# Reading a nanobody interface with a DUF1993 protein

The target is a DUF1993 domain-containing protein from Phenylobacterium sp., possibly just one domain of it, and the binder is a 117-residue nanobody. All structures and binding effects here are computed from modelled interfaces rather than measured.

Target: MNPLSFQAMVVINFSKQWPARVAGLEVPESIDETLDLAGYKAEIAKAKDWLAGLTAEKLAGREDVPVTFNLGMMEPTLPGQTWLTGFSTTNVYFHLSIAYAILRARGVPLGKPDMFAGGL

Starting design: QVQLAESGGGLVQPGGSLRLSCSASGGTSSLLTMGWYRQAPGKQRELVASIRLGGSGRTNYADSVKGRFTISRDNVEKRVYLEMNNLKPEDTAVYYCNAESLYRIYWGQGTQVTVSS

In silico complex, binder last:
């Protein structure tokens, strides 16, 4: 199992990178994984600010624009909406769930309600 | 953390040639794709060429450089090259090395290429 820092990195990176790829914008560089907790919190805050600037206008018409990405064993070409809502969203929640499990195993009192902290 | 270092930029006359080099260091074993992007003043960064690090090394080129530029790789040293021939003034830009894995994207600091008579 990859450590908590890896799980957080994927959540932060994918939350910015896949919307940027689908929108045809310059893709943000990966975060520094050697940061301490305060550094990870700062990267989360920066990602939230970046996402706040990602307007509907920037994504308009991008749903069906094909994007090709190298996954290693395959390099599929899929519609933008499939990458974003299928691939990226699934990965974000998968790695968030693993981060959750790691924290719970270390005694942090997290429950399912905390998964909804960002709203419905 | 992967670090990318570019070299080989410079000033060249139209019709000339340059060879760019990019080395990757750090945790490079997961890298899947490397390539070159460029950014002219006032313009967005655009893809120039990319190459897969695995398999047969499939390449991809921007239409504006096809037939003039060639990307190649050295997987042992985790290095990529861009051979630029028949250079034109419109090729003038900062050239950035790029590397990607499944979860991560990295950029170099850039190297200036200037094509001027």
């Amino acid at each position: 199992m990859n450590p908590l820092s890896f799980q957080a990195m994927v959540v932060i990176n994918f939350s910015k990178q896949w919307p940027a790829r689908v929108a045809g914008l310059e893709v943000p560089e990966s975060i520094d994984e050697t940061l301490d907790l305060a550094g990870y919190k700062a990267e989360i805050a920066k990602a939230k600010d970046w996402l706040a600037g990602l307007t509907a206008e920037k994504l308009a018409g991008r749903e069906d624009v094909p994007v090709t990405f190298n996954l290693g064993m395959m390099e599929p070409t899929l519609p933008g909406q499939t990458w974003l809502t299928g691939f990226s969203t699934t990965n974000v929640y998968f790695h968030l769930s693993i981060a959750y499990a790691i924290l719970r195993a270390r005694g942090v009192p997290l429950g399912k309600p905390d998964m909804f902290a960002g709203g419905l | 953390q992967v670090q990318l270092a570019e070299s080989g930029g410079g000033l060249v006359q139209p019709g000339g040639s340059l060879r760019l080099s990019c080395s990757a260091s750090g945790g490079t074993s997961s890298l899947l794709t490397m390539g070159w992007y460029r950014q002219a003043p006032g313009k967005q960064r655009e893809l120039v060429a990319s190459i897969r690090l695995g398999g047969s090394g499939r390449t991809n080129y921007a239409d504006s450089v096809k037939g003039r530029f060639t990307i190649s790789r050295d997987n042992v040293e985790k290095r990529v090259y861009l051979e630029m021939n028949n250079l034109k003034p419109e090729d003038t830009a900062v050239y950035y090395c790029n590397a990607e894995s499944l979860y991560r994207i990295y950029w170099g600091q850039g190297t200036q290429v200037t094509v001027s008579s």

Numbering runs sequentially along each chain rather than following an antibody scheme. The binder's CDR3 lies against a largely hydrophobic helical surface containing target Phe6, Met9, Val10 and Phe14, and runs alongside the target loop around Ser30. CDR1 meets a second target loop, Asn70 to Gly72. Binder Arg45 and Arg52 form salt bridges with target Glu26 and Glu75, respectively. Each trial makes one change to the working design, the best so far.

## Trial 1: Arg104Met

Binder Arg104, in CDR3, rests against target Phe6, Met9 and Ser30 and forms a salt bridge with Glu33. With methionine, the predicted effect is negative.

Contact with Met9 and Ser30 survives, but the salt bridge and Phe6 contact go, as do backbone hydrogen bonds from binder Tyr103 to target Asn13 and binder Ile105 to target Ser30. The charge pair probably helps hold the loop in register, and arginine stays.

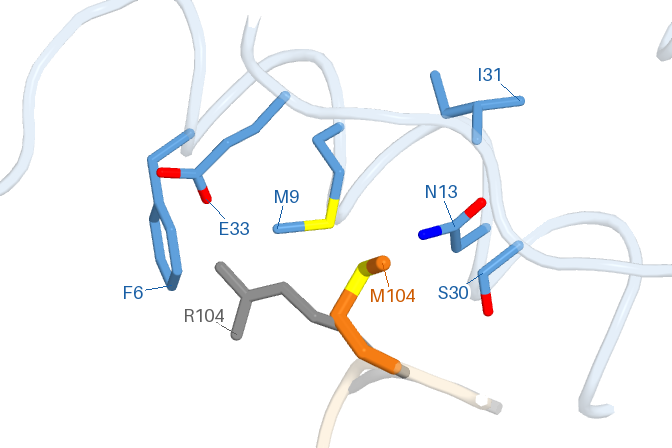
Arg104Met near target Phe6, Met9, Ser30 and Glu33, with the old side chain gray, the new one orange and target residues blue. Only one of the repeated predictions is pictured each time, with dashes for its possible hydrogen bonds; the text counts only contacts that most of the models share.

## Trial 2: Ile105Gly

Next along CDR3, Ile105 touches target Gln17, Val27 and Glu29, while its backbone hydrogen-bonds to Ser30. Glycine has a strongly negative predicted effect.

No reliable binding pose emerges. Removing the side chain probably leaves a gap and loosens the backbone that pairs with Ser30.

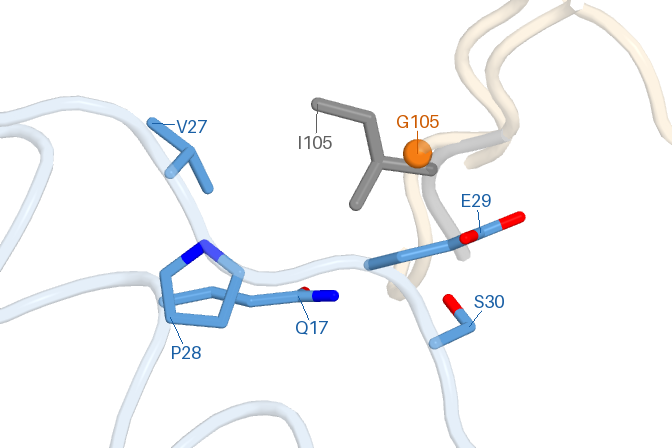
Ile105Gly laid onto the earlier pose, near target Gln17, Val27, Glu29 and Ser30.

## Trial 3: Thr33Asn

In CDR1, Thr33 hydrogen-bonds to target Asn70. The predicted effect of asparagine is sharply negative.

The complex cannot be modelled with confidence. Asparagine can also make hydrogen bonds, but its polar atoms sit farther out, which may spoil the geometry.

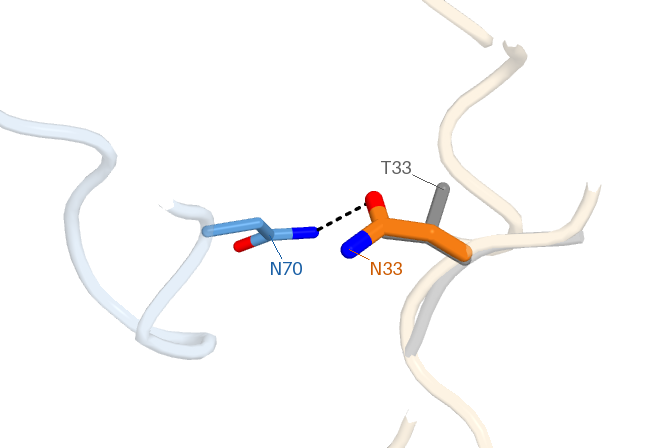
Thr33Asn beside target Asn70.

## Trial 4: Thr33His

The same threonine, partner to target Asn70, now becomes histidine. Here too the predicted effect is strongly negative.

No convincing pose is found. With both longer polar residues failing, the site seems to need threonine's compact shape and short reach.

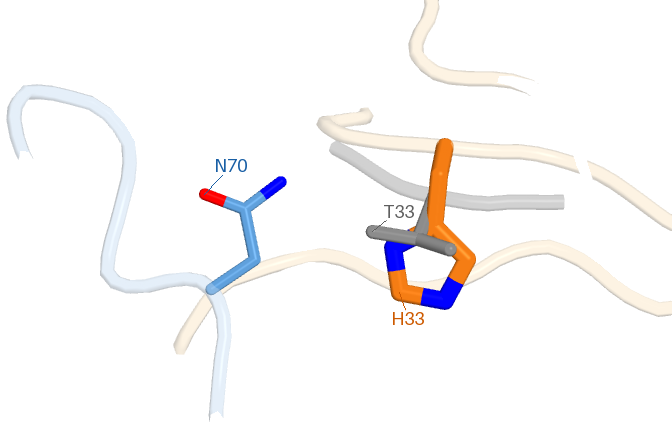
Thr33His beside target Asn70.

## Trial 5: Tyr103Phe

CDR3's Tyr103 nestles among target Phe6, Met9, Val10 and Phe14, with a backbone hydrogen bond to Asn13. Removing its hydroxyl is predicted to be neutral.

Phenylalanine keeps all these contacts, suggesting that the ring and backbone do the work. The working design keeps tyrosine.

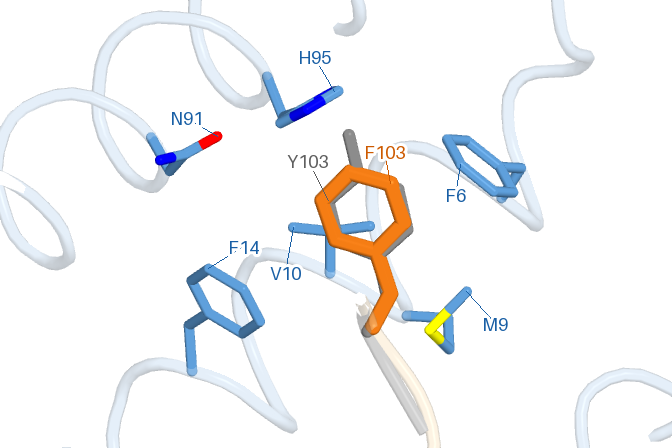
Tyr103Phe among target Phe6, Met9, Val10 and Phe14.

## Trial 6: Leu102Met

Leu102, also in CDR3, leans on target Leu71. Methionine makes no appreciable predicted difference.

It retains Leu71 and reaches target Phe87, while binder Arg58 gains a salt bridge with target Glu75. These additions bring no net benefit, perhaps because ordering a flexible chain has a cost, and leucine stays.

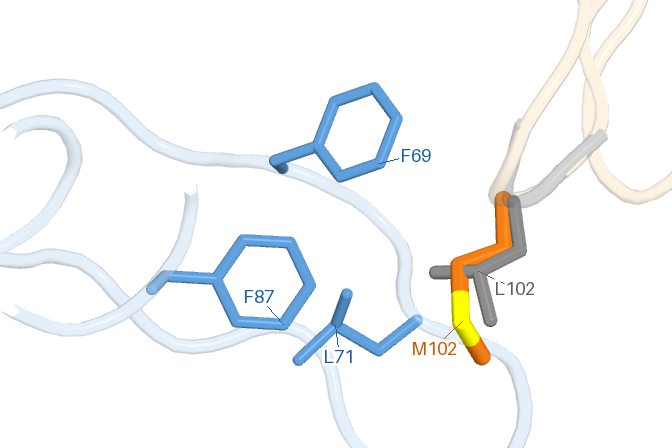
Leu102Met near target Leu71 and Phe87.

## Trial 7: Glu100Pro

Early in CDR3, Glu100 only grazes target Arg21 and Phe69. For proline, the predicted effect is large and negative.

The variant has no dependable pose, which such light contacts hardly explain. Proline restricts the backbone and removes its amide hydrogen, so it may distort CDR3; losing the charge near Arg21 could also matter.

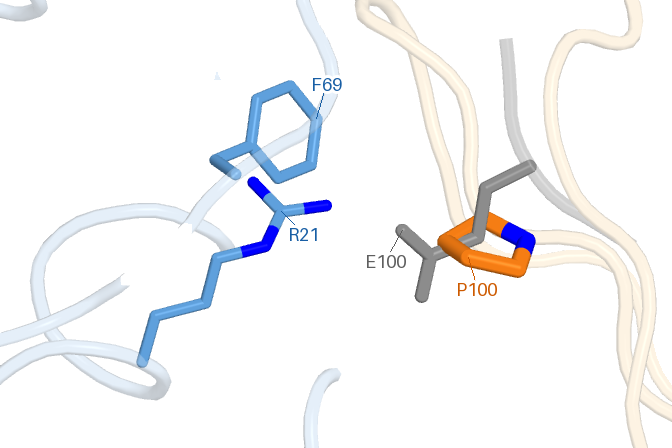
Glu100Pro laid onto the earlier pose, near target Arg21 and Phe69.

## Trial 8: Ile105Val

Binder Ile105, against target Gln17, Val27 and Glu29 and hydrogen-bonded to Ser30, is shortened by one carbon. The predicted effect is positive, and Val105 enters the working design.

Valine gives up Glu29 but keeps the other contacts, and binder Trp107 gains a hydrogen bond to the backbone of target Val27. The smaller branched side chain may let the chains settle closer while still filling the site.

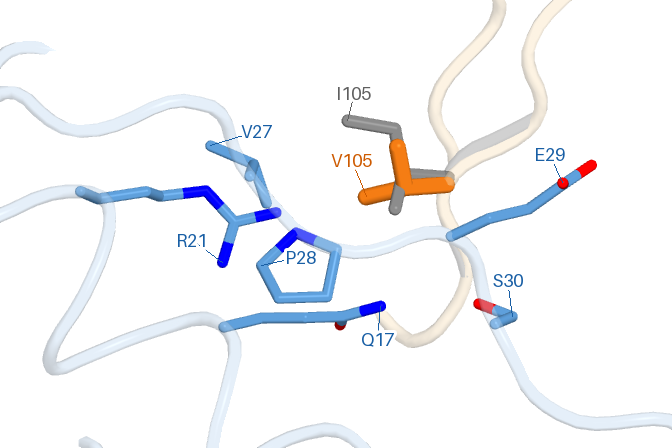
Ile105Val near target Gln17, Val27, Glu29 and Ser30.

## Trial 9: Leu32Met

In CDR1, Leu32 lies along target Asn70, Leu71 and Gly72, its backbone hydrogen-bonded to Asn70. Swapping in methionine gives a strongly negative predicted effect.

The binder is no longer confidently placed. Since both residues are hydrophobic and similar in size, leucine's branched shape is probably what suits this loop.

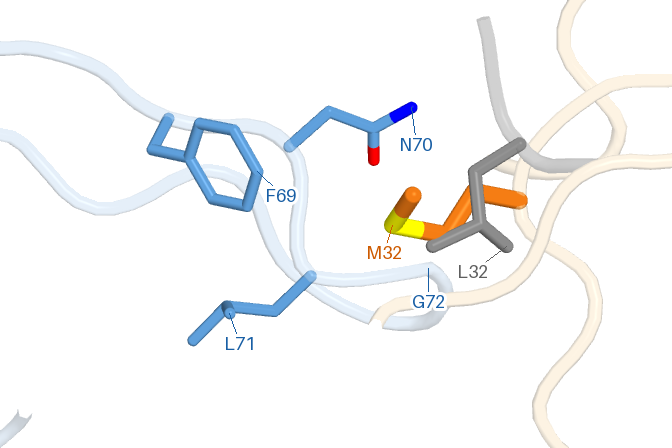
Leu32Met beside target Asn70, Leu71 and Gly72.

## Trial 10: Leu102Tyr

Binder Leu102, whose contact is target Leu71, becomes tyrosine. This has a positive predicted effect, so the working design now carries Tyr102 with Val105.

The ring keeps Leu71 and adds target Phe14 and Phe87. It appears to span a hydrophobic patch that leucine only partly covers, reaching Phe14 as methionine does not.

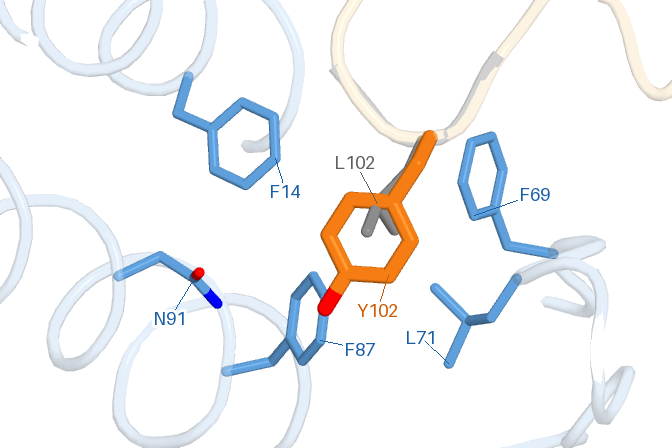
Leu102Tyr among target Phe14, Leu71 and Phe87.

## Trial 11: Leu32Gln

Glutamine replaces binder Leu32, which covers target Asn70 to Gly72 and makes a backbone hydrogen bond to Asn70. The effect is predicted to be negative.

Gln32 merely brushes the loop. Binder Thr33 also loses its hydrogen bond to target Asn70, and binder Tyr103 its contact with target Met9. Leucine's snug fit probably steadies more than its immediate surroundings, and it stays.

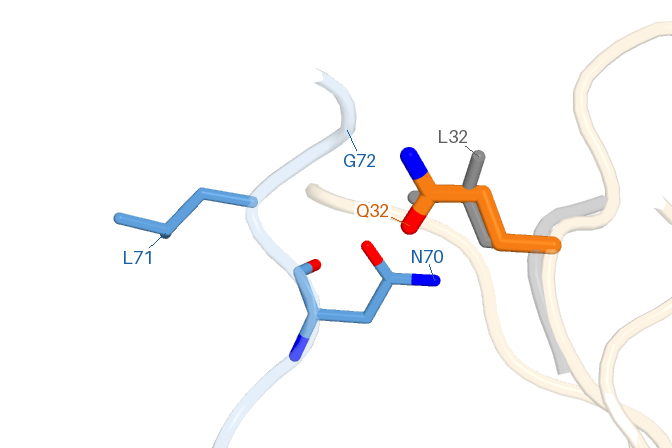
Leu32Gln beside target Asn70, Leu71 and Gly72.

## Trial 12: Tyr106Leu

Tyr106, late in CDR3, makes only glancing contact with target Glu29 and Ser30. Leucine here is strongly negative in its predicted effect.

Leu106 just skims Glu29. Binder Tyr103 trades target Met9 for His95, and binder Trp107 gains a backbone hydrogen bond to target Glu29. These shifts do not explain so large a loss, though they hint that tyrosine supports the loop's shape.

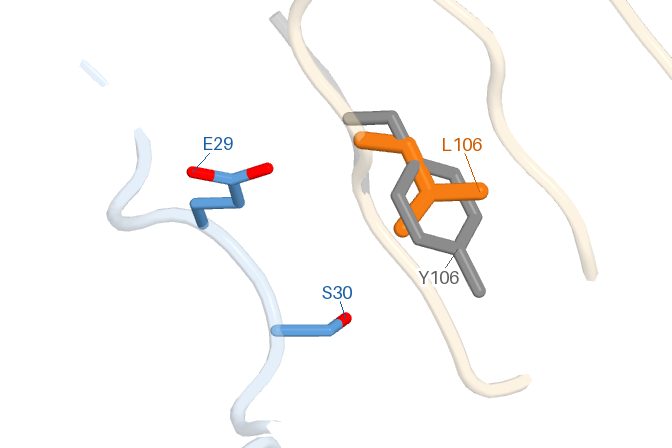
Tyr106Leu near target Glu29 and Ser30.

## Trial 13: Val105His

Binder Val105 sits against target Gln17 and Val27, with its backbone paired to Ser30. Introducing histidine has a large negative predicted effect.

No credible pose results. The polar ring is probably too bulky for this space and may push the paired backbones apart.

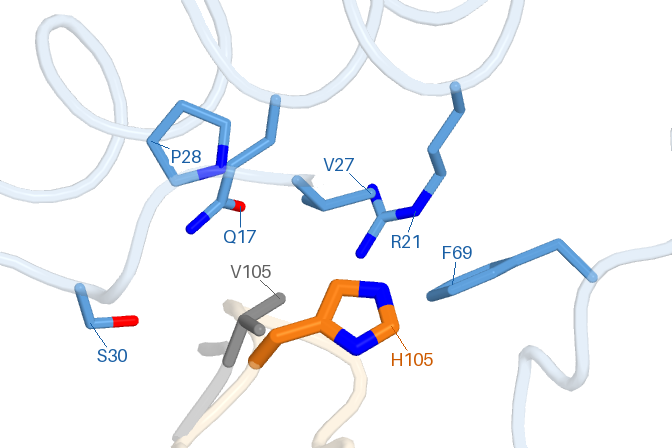
Val105His laid onto the earlier pose, near target Gln17, Val27 and Ser30.

## Trial 14: Tyr102Trp

Binder Tyr102 spans target Phe14, Leu71 and Phe87. On enlarging it to tryptophan, the predicted effect is negative.

Trp102 keeps Leu71 and Phe87 and hydrogen-bonds to the Leu71 backbone, but loses Phe14. The larger ring seems unable to sit as tyrosine does, so Tyr102 remains.

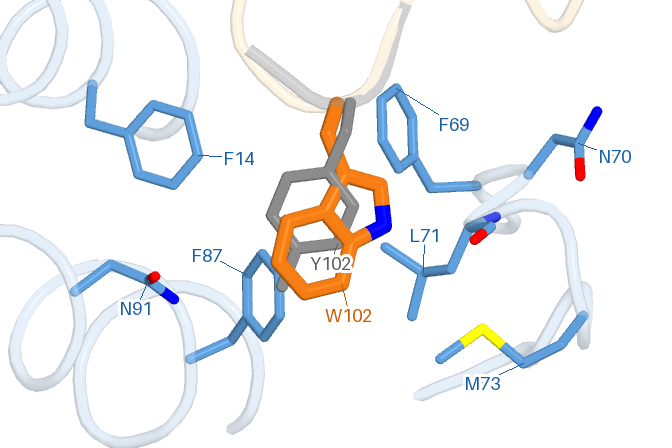
Tyr102Trp near target Phe14, Leu71 and Phe87.

## Trial 15: Leu32Tyr

Binder Leu32, on target Asn70, Leu71 and Gly72, is exchanged for tyrosine. The predicted effect is heavily negative.

The model offers no trustworthy pose. A flexible hydrophobe, an amide and an aromatic ring all fall short here, pointing to a close shape match with leucine.

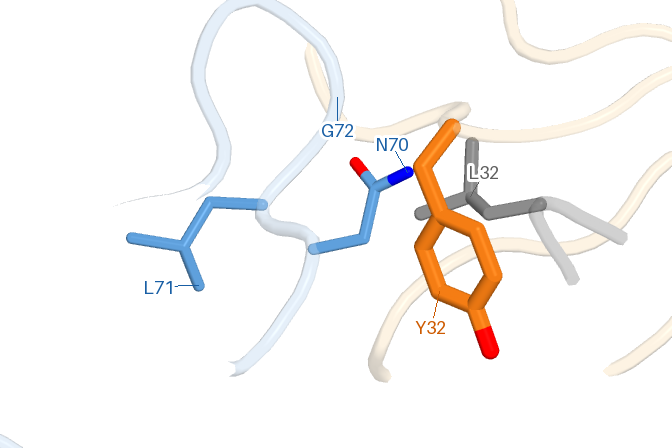
Leu32Tyr beside target Asn70, Leu71 and Gly72.

## Trial 16: Ser101Ala

Ser101 in CDR3 has only a faint contact with target Phe69. Alanine's predicted effect is negligible.

The contact stays just as faint, so the hydroxyl apparently contributes little. Serine is retained.

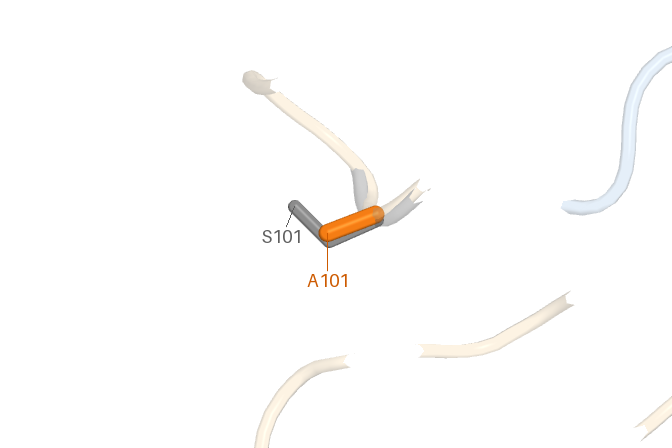
Ser101Ala, with no target residue close enough to be drawn.

## Trial 17: Val105Tyr

Tyrosine takes the place of binder Val105, which touches target Gln17 and Val27 and hydrogen-bonds to Ser30. The predicted effect proves strongly negative.

As with histidine and glycine, the placement is unreliable. The site appears to need filling, but to have no room for a ring.

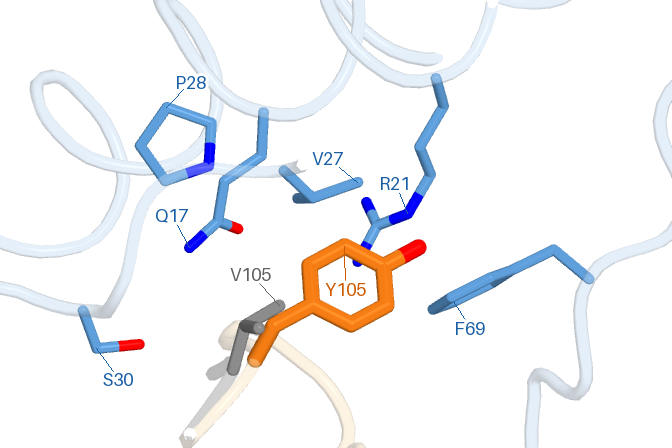
Val105Tyr laid onto the earlier pose, near target Gln17, Val27 and Ser30.

## Trial 18: Tyr102Phe

Binder Tyr102, against target Phe14, Leu71 and Phe87, loses its hydroxyl. The predicted effect is essentially neutral.

Phenylalanine touches the same residues, suggesting that tyrosine's advantage over leucine comes from the ring. The working design keeps Tyr102.

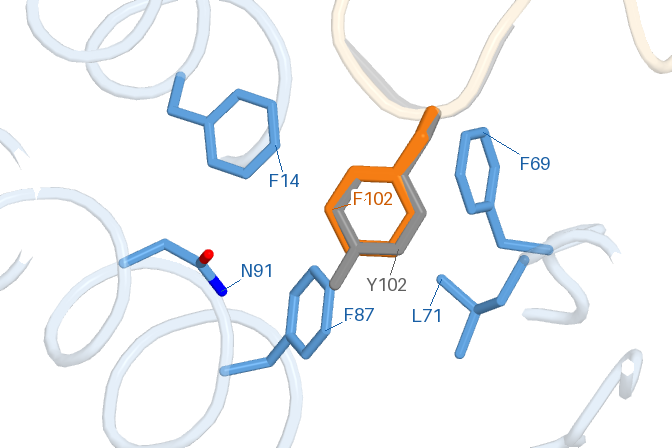
Tyr102Phe among target Phe14, Leu71 and Phe87.

## The final design

The best design carries Ile105Val and Leu102Tyr. It is predicted to bind far better than the start, and its interface is modelled with confidence.

Final design: QVQLAESGGGLVQPGGSLRLSCSASGGTSSLLTMGWYRQAPGKQRELVASIRLGGSGRTNYADSVKGRFTISRDNVEKRVYLEMNNLKPEDTAVYYCNAESYYRVYWGQGTQVTVSS

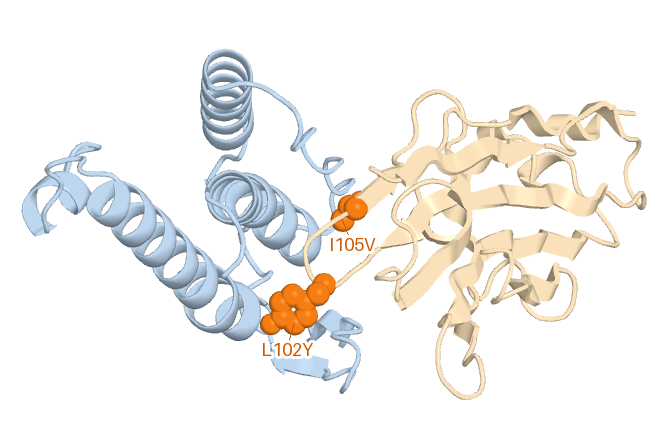
The final complex, with the target pale blue, the binder pale orange and the changed side chains, Tyr102 and Val105, as orange spheres.

## What this target wants

The predictions favor six-membered aromatic rings at binder positions 102 and 103, with tyrosine and phenylalanine about equal. Position 102 covers target Phe14, Leu71 and Phe87, while 103 sits among target Phe6, Met9, Val10 and Phe14. Position 105 does best with a small branched hydrophobe, valine ahead of isoleucine, its backbone paired with target Ser30. In CDR1, Leu32 and Thr33 are preferred against the target's Asn70 loop over every replacement tried.

Around this core, the predictions favor keeping binder Arg104 paired with target Glu33. The final model also links binder Glu100 to target Arg21, binder Arg45 to target Glu26, and binder Arg52 and Arg58 to target Glu75, though the value of each of these salt bridges is not isolated.

The changes to avoid, on these predictions, are glycine or an aromatic ring at binder position 105, tryptophan at 102, proline at 100 and leucine at 106. Light contact does not make a position free to vary: Ser101 tolerates alanine, but Glu100 and Tyr106 may be helping CDR3 hold the shape that fits this target.